Client: What is the target, and where is its site?

Consultant: It is a helix-turn-helix transcriptional regulator, or possibly one domain of it. The site is mostly helical, combining the C-terminal stretch with two earlier segments.

Client: The target sequence is: MKNPIPERLKQARKKAKLSQKSLGESIGMDASSASPRMNQYEKGKHAPDVQTLKLIADELGVPLNYFFCEDESSAELACMIYEMTESERRNLLQH

The starting binder is an antibody Fv: VH: QVQLVQSGGGLVKPGGSLRLSCAASGFTFSDYSMSWIRQAPGKGLEWVSDIDRGTNAAEYADFVKGRLTISRDNVKNSMYLHMNSLRVEDTAVYYCARGRYGLSVWGQGTLVTVSA VL: EIVMTQSPGTLSLSPGETATLSCRASQMLINLLLAWYQQRRGQAPRLLIYGASVLATDTPDRFRGSGSGTDFILTISRLEPEDFAVYYCQYYSNGVMTFGQGTKLEIK

Computed backbone of the complex, before any changes:
């Protein structure tokens, strides 16, 4: 089973121009553990729980479901839908 | 009425600095990502930068090379473009716009002229 | 890097005719991320179409977006005088926003 979380996390972190340490600290990790814990997530050695993923998503400006998108197009569509107004989403569904 | 009102342009010498402002009204500013788009005289639209609605995470076009910085103040419902080390090729009308995947609201544009 | 090339560069037509404007991408696009803008002389651009084919607020129904993959089309039926303007396609993905170079639709 392919785990998309490591690649999605790395992509979103790099777009936000945050180091692993900076991201970990911004979501409440101790300075001494932020970098190694974030690195383990990006290497796929540990999976963050849903609450940790939500904190990461909020910090990186992506929707929570972004981390579970197995292909690039689905991930980008998740970001688009996240930024739409409810009216725009309804118009899209009716089209 | 939904609108973006721009200010802060002008004439500067190469190497100079300016701050462009974009004031929003008629919508919940903090719910939207914001973008800067520029247009050199007689030319097409060119993306400069955008900034995320919640995180203030920013993206920049490659030509920016750290010279331009986007920021936002959700209390003042305003977005800024901090311009440093300006070059003649930065001469353009600068537009602020709401969004990224579709720029649904545009400011009126602010002319920046960089000339010796 | 995605490059979008619009054609023709200039299109000369009369009111009442139908305009067909092309936007071609250098690689396959996610259709829902493509948008079209109109810019009348001396004005800011305005959003016409998002999601490749969904009309934005206040866009007349004589405007139609279509296409997929690398080839996208803006069709303007029954041209009105206010439709003679410059049109841009735009794509935003992975933190990068790209515009086509524009098509000028001018009155013959």
């Amino acid at each position: 089973m392919k785990n998309p979380i490591p690649e999605r996390l790395k992509q979103a972190r790099k777009k936000a121009k945050l180091s692993q340490k900076s991201l970990g600290e911004s979501i409440g990790m101790d300075a001494s553990s932020a970098s190694p814990r974030m690195n383990q997530y990006e290497k796929g050695k540990h999976a963050p729980d849903v609450q940790t993923l939500k904190l990461i998503a909020d910090e990186l400006g992506v929707p929570l479901n972004y981390f579970f998108c197995e292909d690039e197009s689905s991930a980008e569509l998740a970001c688009m839908i996240y930024e739409m107004t409810e009216s725009e989403r309804r118009n899209l569904l009716q089209h | 009425q939904v609108q973006l009102v721009q200010s802060g342009g002008g004439l500067v010498k190469p190497g100079g600095s300016l701050r462009l402002s974009c004031a929003a009204s008629g919508f919940t500013f903090s719910d939207y990502s914001m973008s800067w788009i520029r247009q050199a005289p007689g030319k097409g639209l060119e993306w400069v930068s955008d900034i995320d609605r919640g995180t203030n995470a920013a993206e920049y076009a490659d030509f920016v090379k750290g010279r331009l910085t986007i920021s936002r103040d959700n209390v003042k419902n305003s977005m800024y473009l901090h311009m440093n080390s300006l070059r003649v090729e930065d001469t353009a009308v600068y537009y602020c716009a709401r969004g990224r995947y579709g720029l649904s609201v545009w400011g009126q544009g602010t002319l920046v002229t960089v000339s010796a | 890097e995605i490059v979008m090339t619009q054609s023709p560069g200039t299109l000369s037509l009369s009111p009442g005719e139908t305009a067909t404007l092309s936007c071609r991408a250098s690689q396959m696009l996610i259709n829902l991320l493509l948008a079209w803008y109109q810019q009348r002389r001396g004005q800011a651009p305005r959003l016409l179409i998002y999601g490749a084919s969904v009309l934005a607020t206040d866009t007349p129904d004589r405007f139609r977006g279509s296409g997929s993959g690398t080839d996208f089309i803006l069709t303007i039926s029954r041209l009105e005088p206010e439709d003679f303007a410059v049109y841009y396609c735009q794509y935003y993905s992975n933190g990068v926003m790209t515009f086509g170079q524009g098509t000028k639709l001018e009155i013959k």

How should I read your answers?

Consultant: All structures and binding changes are computational predictions, unconfirmed by measurement. Numbering is sequential along each chain. HC and LC mark the antibody's heavy and light chains, and other residues are the target's. Each candidate is compared with the template, the best design so far.

Client: What does HC S104->A do in CDR-H3?

Consultant: The serine has no lasting target contact, and predicted binding is unchanged without it. Alanine only grazes E88, so little seems gained or lost. The template stays.

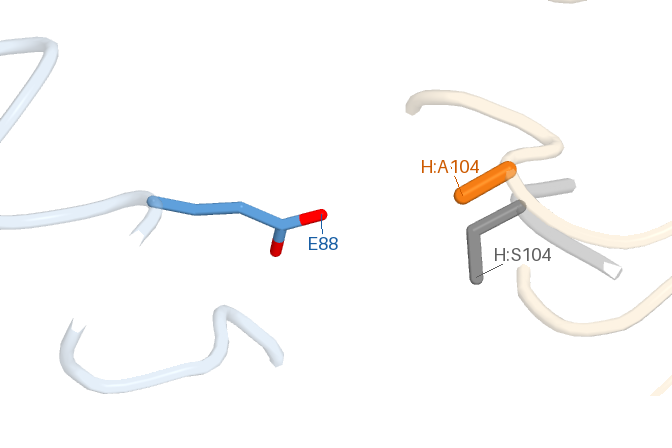
HC S104->A beside target E88, with the old side chain gray, the new one orange and target residues blue. In every panel, a dashed line is a polar contact in that particular model; the text goes by what most predictions agree on, which may be fewer bonds.

Client: What about LC N94->P in CDR-L3?

Consultant: The asparagine's backbone hydrogen-bonds to E76. This candidate is predicted to bind more weakly and is dropped. Its placement is uncertain, but proline lacks a backbone NH and restricts the loop, either of which could disrupt that bond.

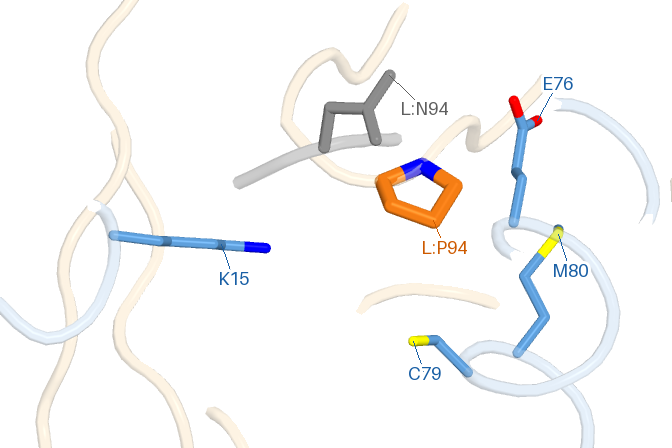
LC N94->P with target K15, E76, C79 and M80.

Client: And HC Y101->F in CDR-H3?

Consultant: The tyrosine hydrogen-bonds to E76 and lies against E76, C79, M80 and E83. Predicted affinity decreases, so tyrosine stays. No reliable complex emerges, but since phenylalanine lacks only the hydroxyl, the bond to E76 probably helps here.

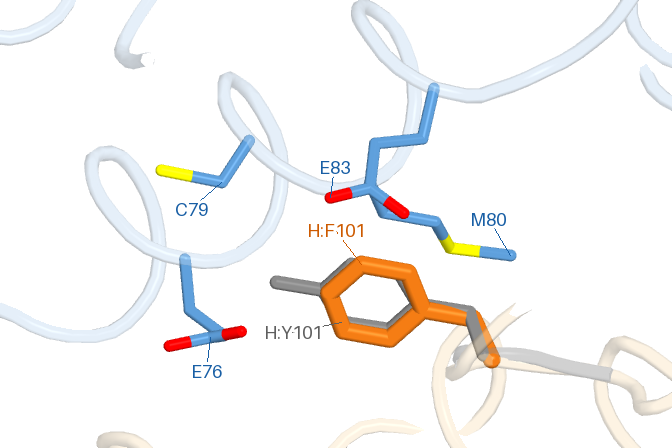
HC Y101->F laid onto the template's pose, with target E76, C79, M80 and E83.

Client: How does LC V54->T fare in CDR-L2?

Consultant: The valine rests against N91, L92 and H95. Predicted binding is unchanged, and the template stands. Threonine meets the same residues, suggesting that its similar branched shape suffices despite the added polarity.

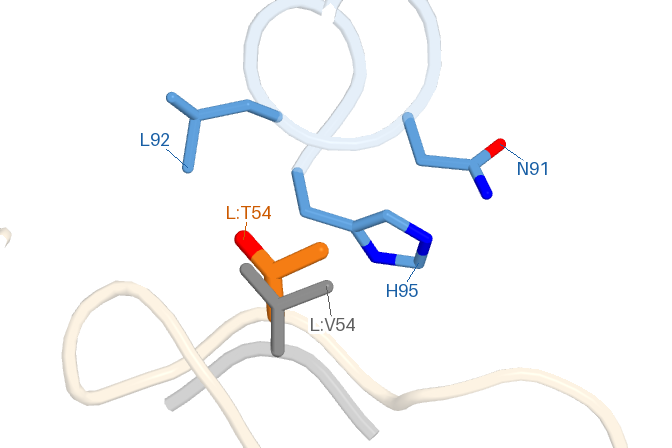
LC V54->T with target N91, L92 and H95.

Client: Suppose HC T55->V, HC R100->Y and LC G95->Q come together.

Consultant: HC T55 in CDR-H2 touches L60, HC R100 in CDR-H3 forms a salt bridge with E83, and LC G95 in CDR-L3 brushes K15. Predicted binding is reduced, and none is kept. Losing the salt bridge is a plausible cause, but the geometry is uncertain and the effects cannot be separated.

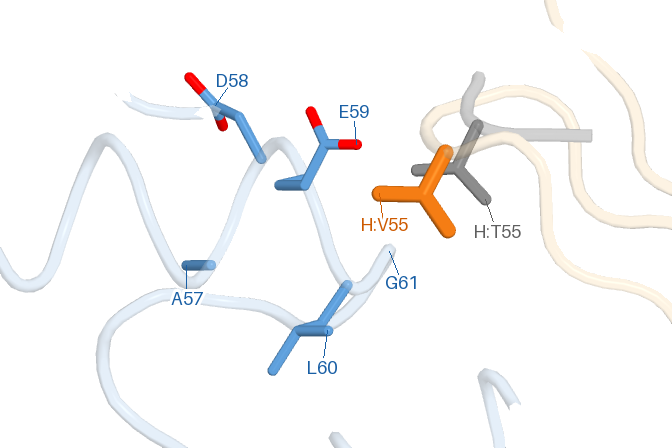
HC T55->V laid onto the template's pose, with target residues A57 through G61.

Client: What happens with HC Y101->E?

Consultant: This replaces the tyrosine that bonds to E76 and covers C79, M80 and E83. Predicted affinity decreases, leaving the template in place. There is no dependable model of the complex, but glutamate gives up the ring and hydroxyl and would probably be repelled by E76 and E83.

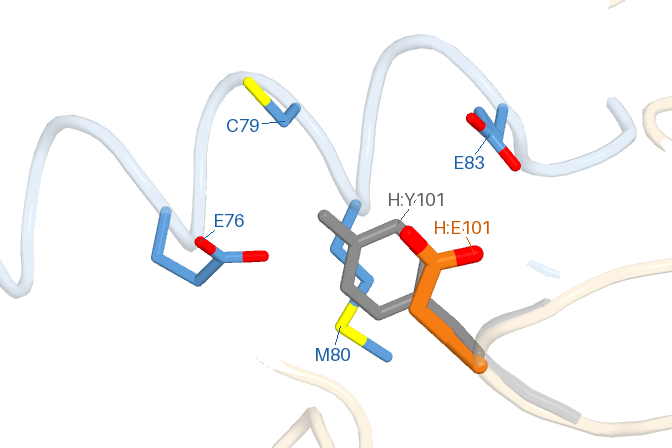
HC Y101->E laid onto the template's pose, with target E76, C79, M80 and E83.

Client: And LC L33->G in CDR-L1?

Consultant: The leucine sits against E76 and M80. Predicted binding is unchanged, so it stays. Glycine only skims M80, HC Y101 loses hold of E76, and HC A57 leaves A16. However, LC I30 reaches M80, LC L32 reaches I81, and LC S93 hydrogen-bonds to E76, so neighbours appear to compensate.

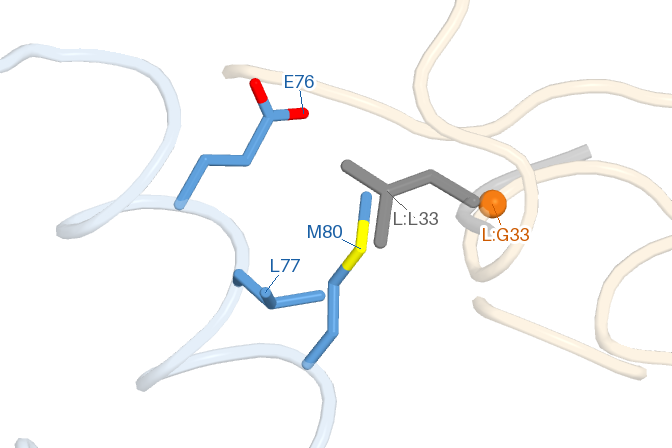
LC L33->G with target E76, L77 and M80.

Client: What does LC Y50->H do?

Consultant: This framework tyrosine lies against M84 and E88. The candidate is predicted to bind more weakly and is set aside. Its contacts are uncertain, though a smaller, more polar ring might cover the methionine less well.

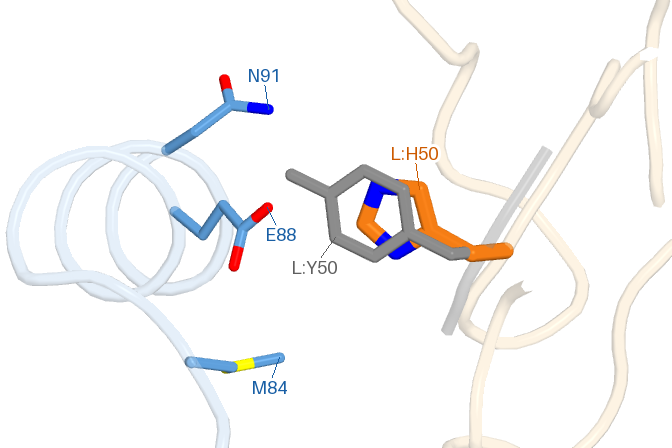
LC Y50->H with target M84, E88 and N91.

Client: How about LC G95->I?

Consultant: The glycine makes only glancing contact with K15. Predicted binding is reduced, so glycine remains. The complex is not reliably placed, but a side chain branching right beside the backbone may strain this loop.

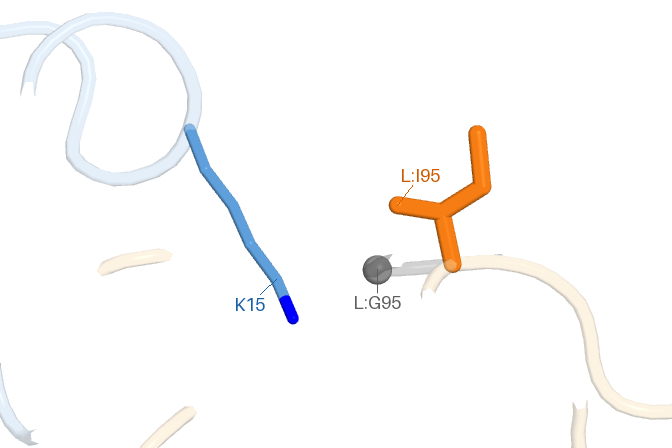
LC G95->I beside target K15.

Client: What if HC T55->F, HC R100->L and LC L33->F are combined?

Consultant: The original residues touch L60, pair with E83, and contact E76 and M80, respectively. Predicted affinity decreases, and the set is discarded. No trustworthy pose results. The salt bridge is again removed, but either new ring could also crowd the interface.

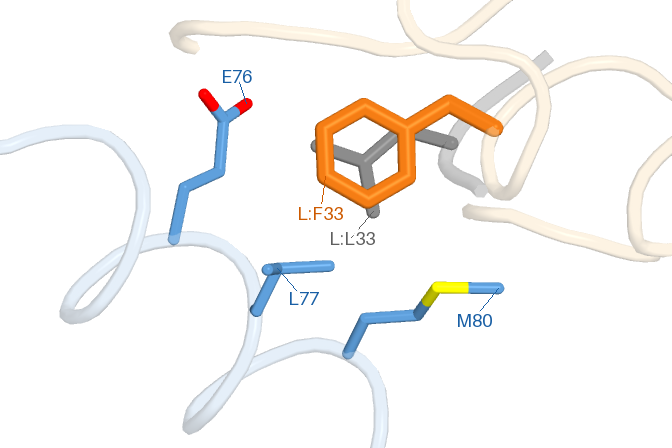
LC L33->F with target E76, L77 and M80.

Client: And LC Y50->T?

Consultant: The tyrosine's partners are M84 and E88. With threonine, predicted binding is reduced, and the template holds. The arrangement is uncertain, but this short side chain probably cannot span the same surface.

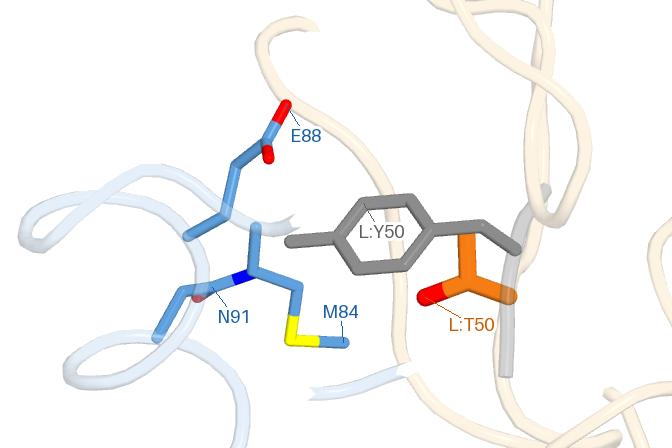
LC Y50->T with target M84, E88 and N91.

Client: What comes of LC G95->Y?

Consultant: Glycine just brushes K15. Predicted binding is unchanged, and the substitution is not retained. Tyrosine settles against K15, perhaps offset by HC A57 leaving A16 and LC S53 fitting less closely against H95. Since this large ring is tolerated, size alone cannot explain the isoleucine result.

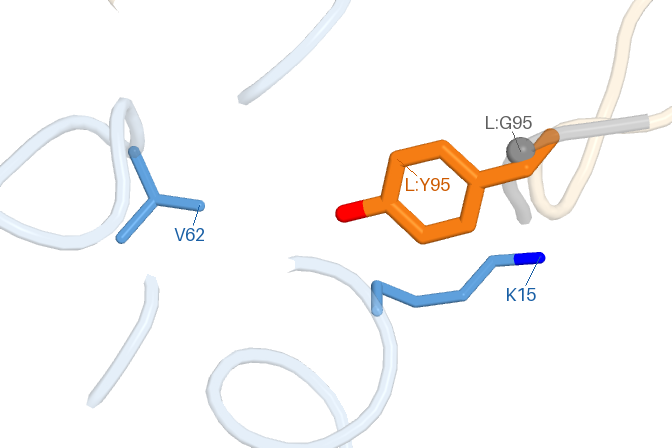
LC G95->Y with target K15 and V62.

Client: What about HC G102->I in CDR-H3?

Consultant: The glycine has no persistent target contact. This candidate is predicted to bind much more tightly and becomes the template. Isoleucine nestles against M80 and M84, probably burying hydrophobic surface that glycine leaves uncovered. HC R100 also leans on E83 and LC S93 hydrogen-bonds to E76, while HC A57 leaves A16.

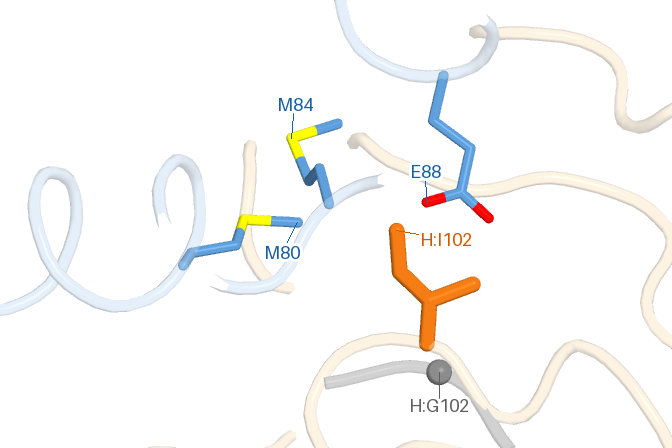
HC G102->I with target M80, M84 and E88.

Client: And HC Y32->F in CDR-H1?

Consultant: The tyrosine rests on T85. Predicted affinity increases, and the substitution joins the template. Phenylalanine keeps that contact, and HC A57 returns to A16. The hydroxyl appears dispensable, though the contacts do not clearly explain the gain.

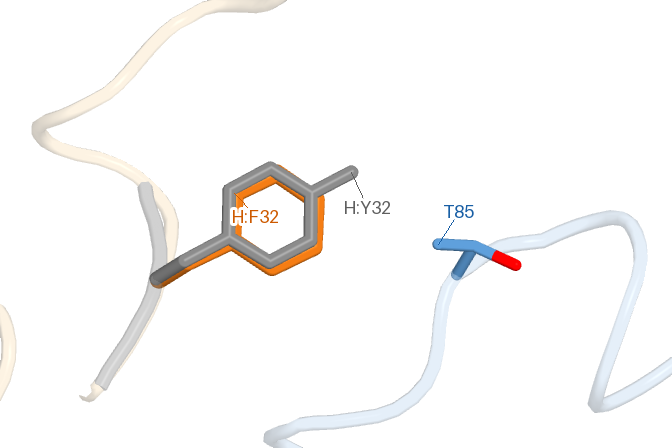
HC Y32->F beside target T85.

Client: How do HC G54->K, HC N56->G and LC I30->D fare together?

Consultant: Neither HC residue, both in CDR-H2, holds a steady contact, while LC I30 in CDR-L1 touches S73, E76 and L77. Predicted binding is improved, and all three enter the template. The lysine reaches G61, the new glycine stays clear, and the aspartate trades nonpolar contacts for a hydrogen bond to S73. LC L33 also picks up L77. These new contacts may all help, but no single substitution can be credited.

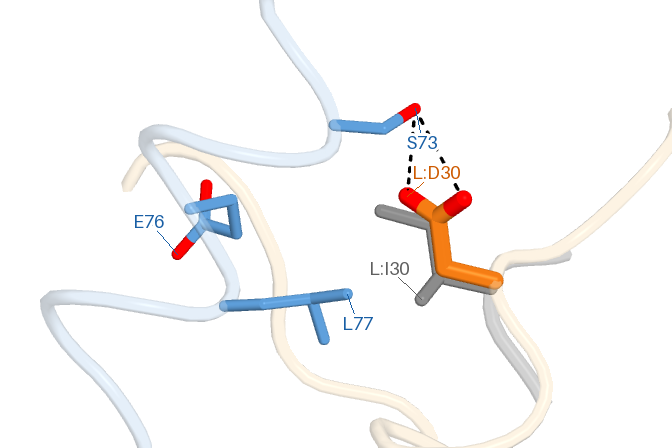
LC I30->D with target S73, E76 and L77.

Client: What about LC S53->T, LC V54->I and LC G95->S?

Consultant: LC S53 in CDR-L2 touches H95 and hydrogen-bonds to it, including through the backbone. LC V54 meets N91, L92 and H95, and LC G95 grazes K15. Predicted binding is unchanged, so the template stays. Threonine still touches H95 but loses the bonds, while isoleucine and serine keep their predecessors' contacts. A new hydrogen bond from LC Y50 to N91 may balance the loss.

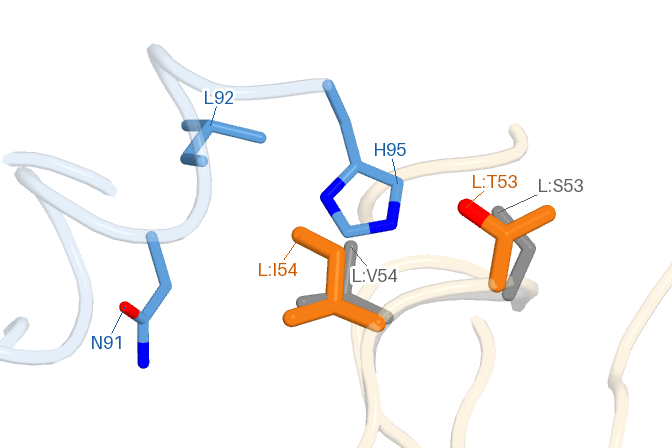
LC V54->I and LC S53->T with target N91, L92 and H95.

Client: What does LC Y50->R do?

Consultant: In this template, the tyrosine covers M84 and E88 and hydrogen-bonds to the E88 backbone. The candidate is predicted to bind far more weakly and is rejected. No convincing pose emerges. Arginine could in principle pair with E88, but like histidine and threonine, it probably cannot reproduce the fit of tyrosine's broad ring.

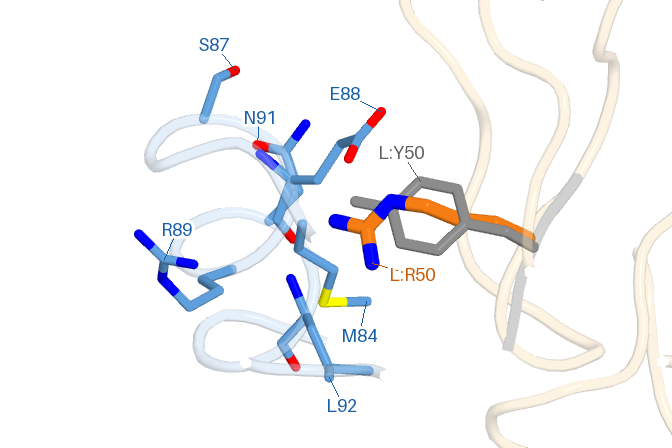
LC Y50->R laid onto the template's pose, with target M84, S87, E88, R89, N91 and L92.

Client: And HC K54->H, HC A57->I and HC R98->Q together?

Consultant: HC K54 touches G61, HC A57 in CDR-H2 touches A16, and HC R98 in CDR-H3 skims T85. Predicted affinity decreases, so none is adopted. Histidine loses G61, while isoleucine and glutamine keep the earlier contacts. HC T55 leaves A16 and LC L33 leaves L77. These losses may outweigh new contacts of HC R100 with E83 and of HC I102 and HC S104 with E88, but the responsible substitution is unclear.

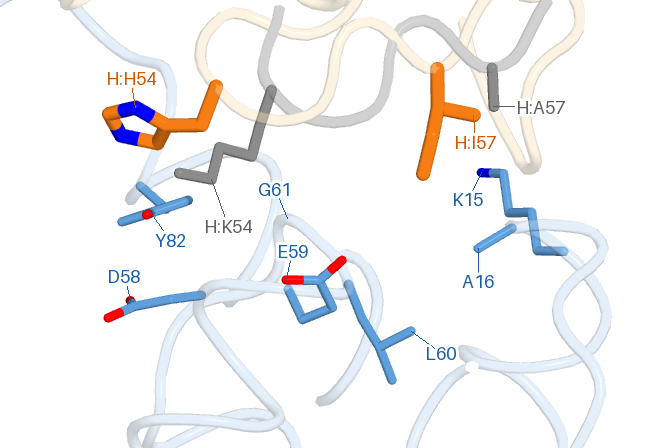
HC A57->I and HC K54->H with target K15, A16, D58 through G61, and Y82.

Client: Which design is best overall?

Consultant: It carries HC Y32->F, HC G54->K, HC N56->G, HC G102->I and LC I30->D. It is predicted to bind much more tightly than the starting antibody, with a confidently modelled interface.

Its sequence is: VH: QVQLVQSGGGLVKPGGSLRLSCAASGFTFSDFSMSWIRQAPGKGLEWVSDIDRKTGAAEYADFVKGRLTISRDNVKNSMYLHMNSLRVEDTAVYYCARGRYILSVWGQGTLVTVSA VL: EIVMTQSPGTLSLSPGETATLSCRASQMLDNLLLAWYQQRRGQAPRLLIYGASVLATDTPDRFRGSGSGTDFILTISRLEPEDFAVYYCQYYSNGVMTFGQGTKLEIK

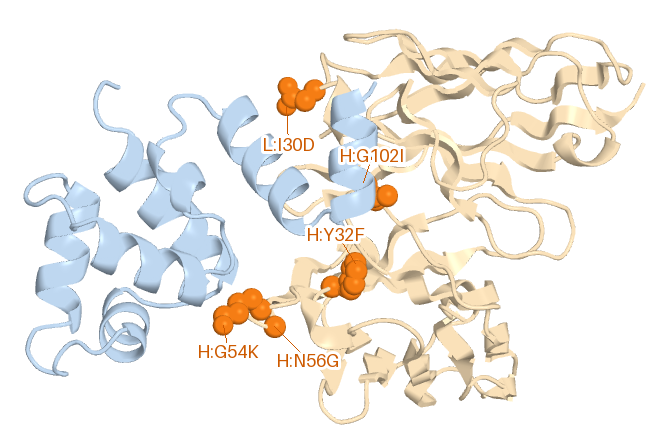
The whole final complex, with the target pale blue, the binder pale orange and side chains that differ from the start as orange spheres.

Client: So what does this target want from a binder?

Consultant: The predictions favor hydrophobic coverage of M80 and M84, surrounded by polar contacts. Isoleucine at HC 102 supplies that coverage and gives the largest predicted gain. Tyrosine is preferred at LC 50, against M84 and E88, and at HC 101, where its ring lies on C79 and M80 and its hydroxyl can reach E76.

In the model, E76 also bonds with LC S93 and the backbone of LC N94. E83 pairs with HC R100 and HC S33, while HC R53 holds Y82. Keeping HC R100 looks prudent, although it is never changed alone. Toward the edges, the predictions favor phenylalanine at HC 32 against T85 and, as a set, lysine at HC 54, glycine at HC 56 and aspartate at LC 30. LC 54 accepts similar branched side chains, and HC 104 tolerates alanine.

The predictions argue against replacing the tyrosine at LC 50 or HC 101, including with charged residues, and against proline at LC 94 or isoleucine at LC 95.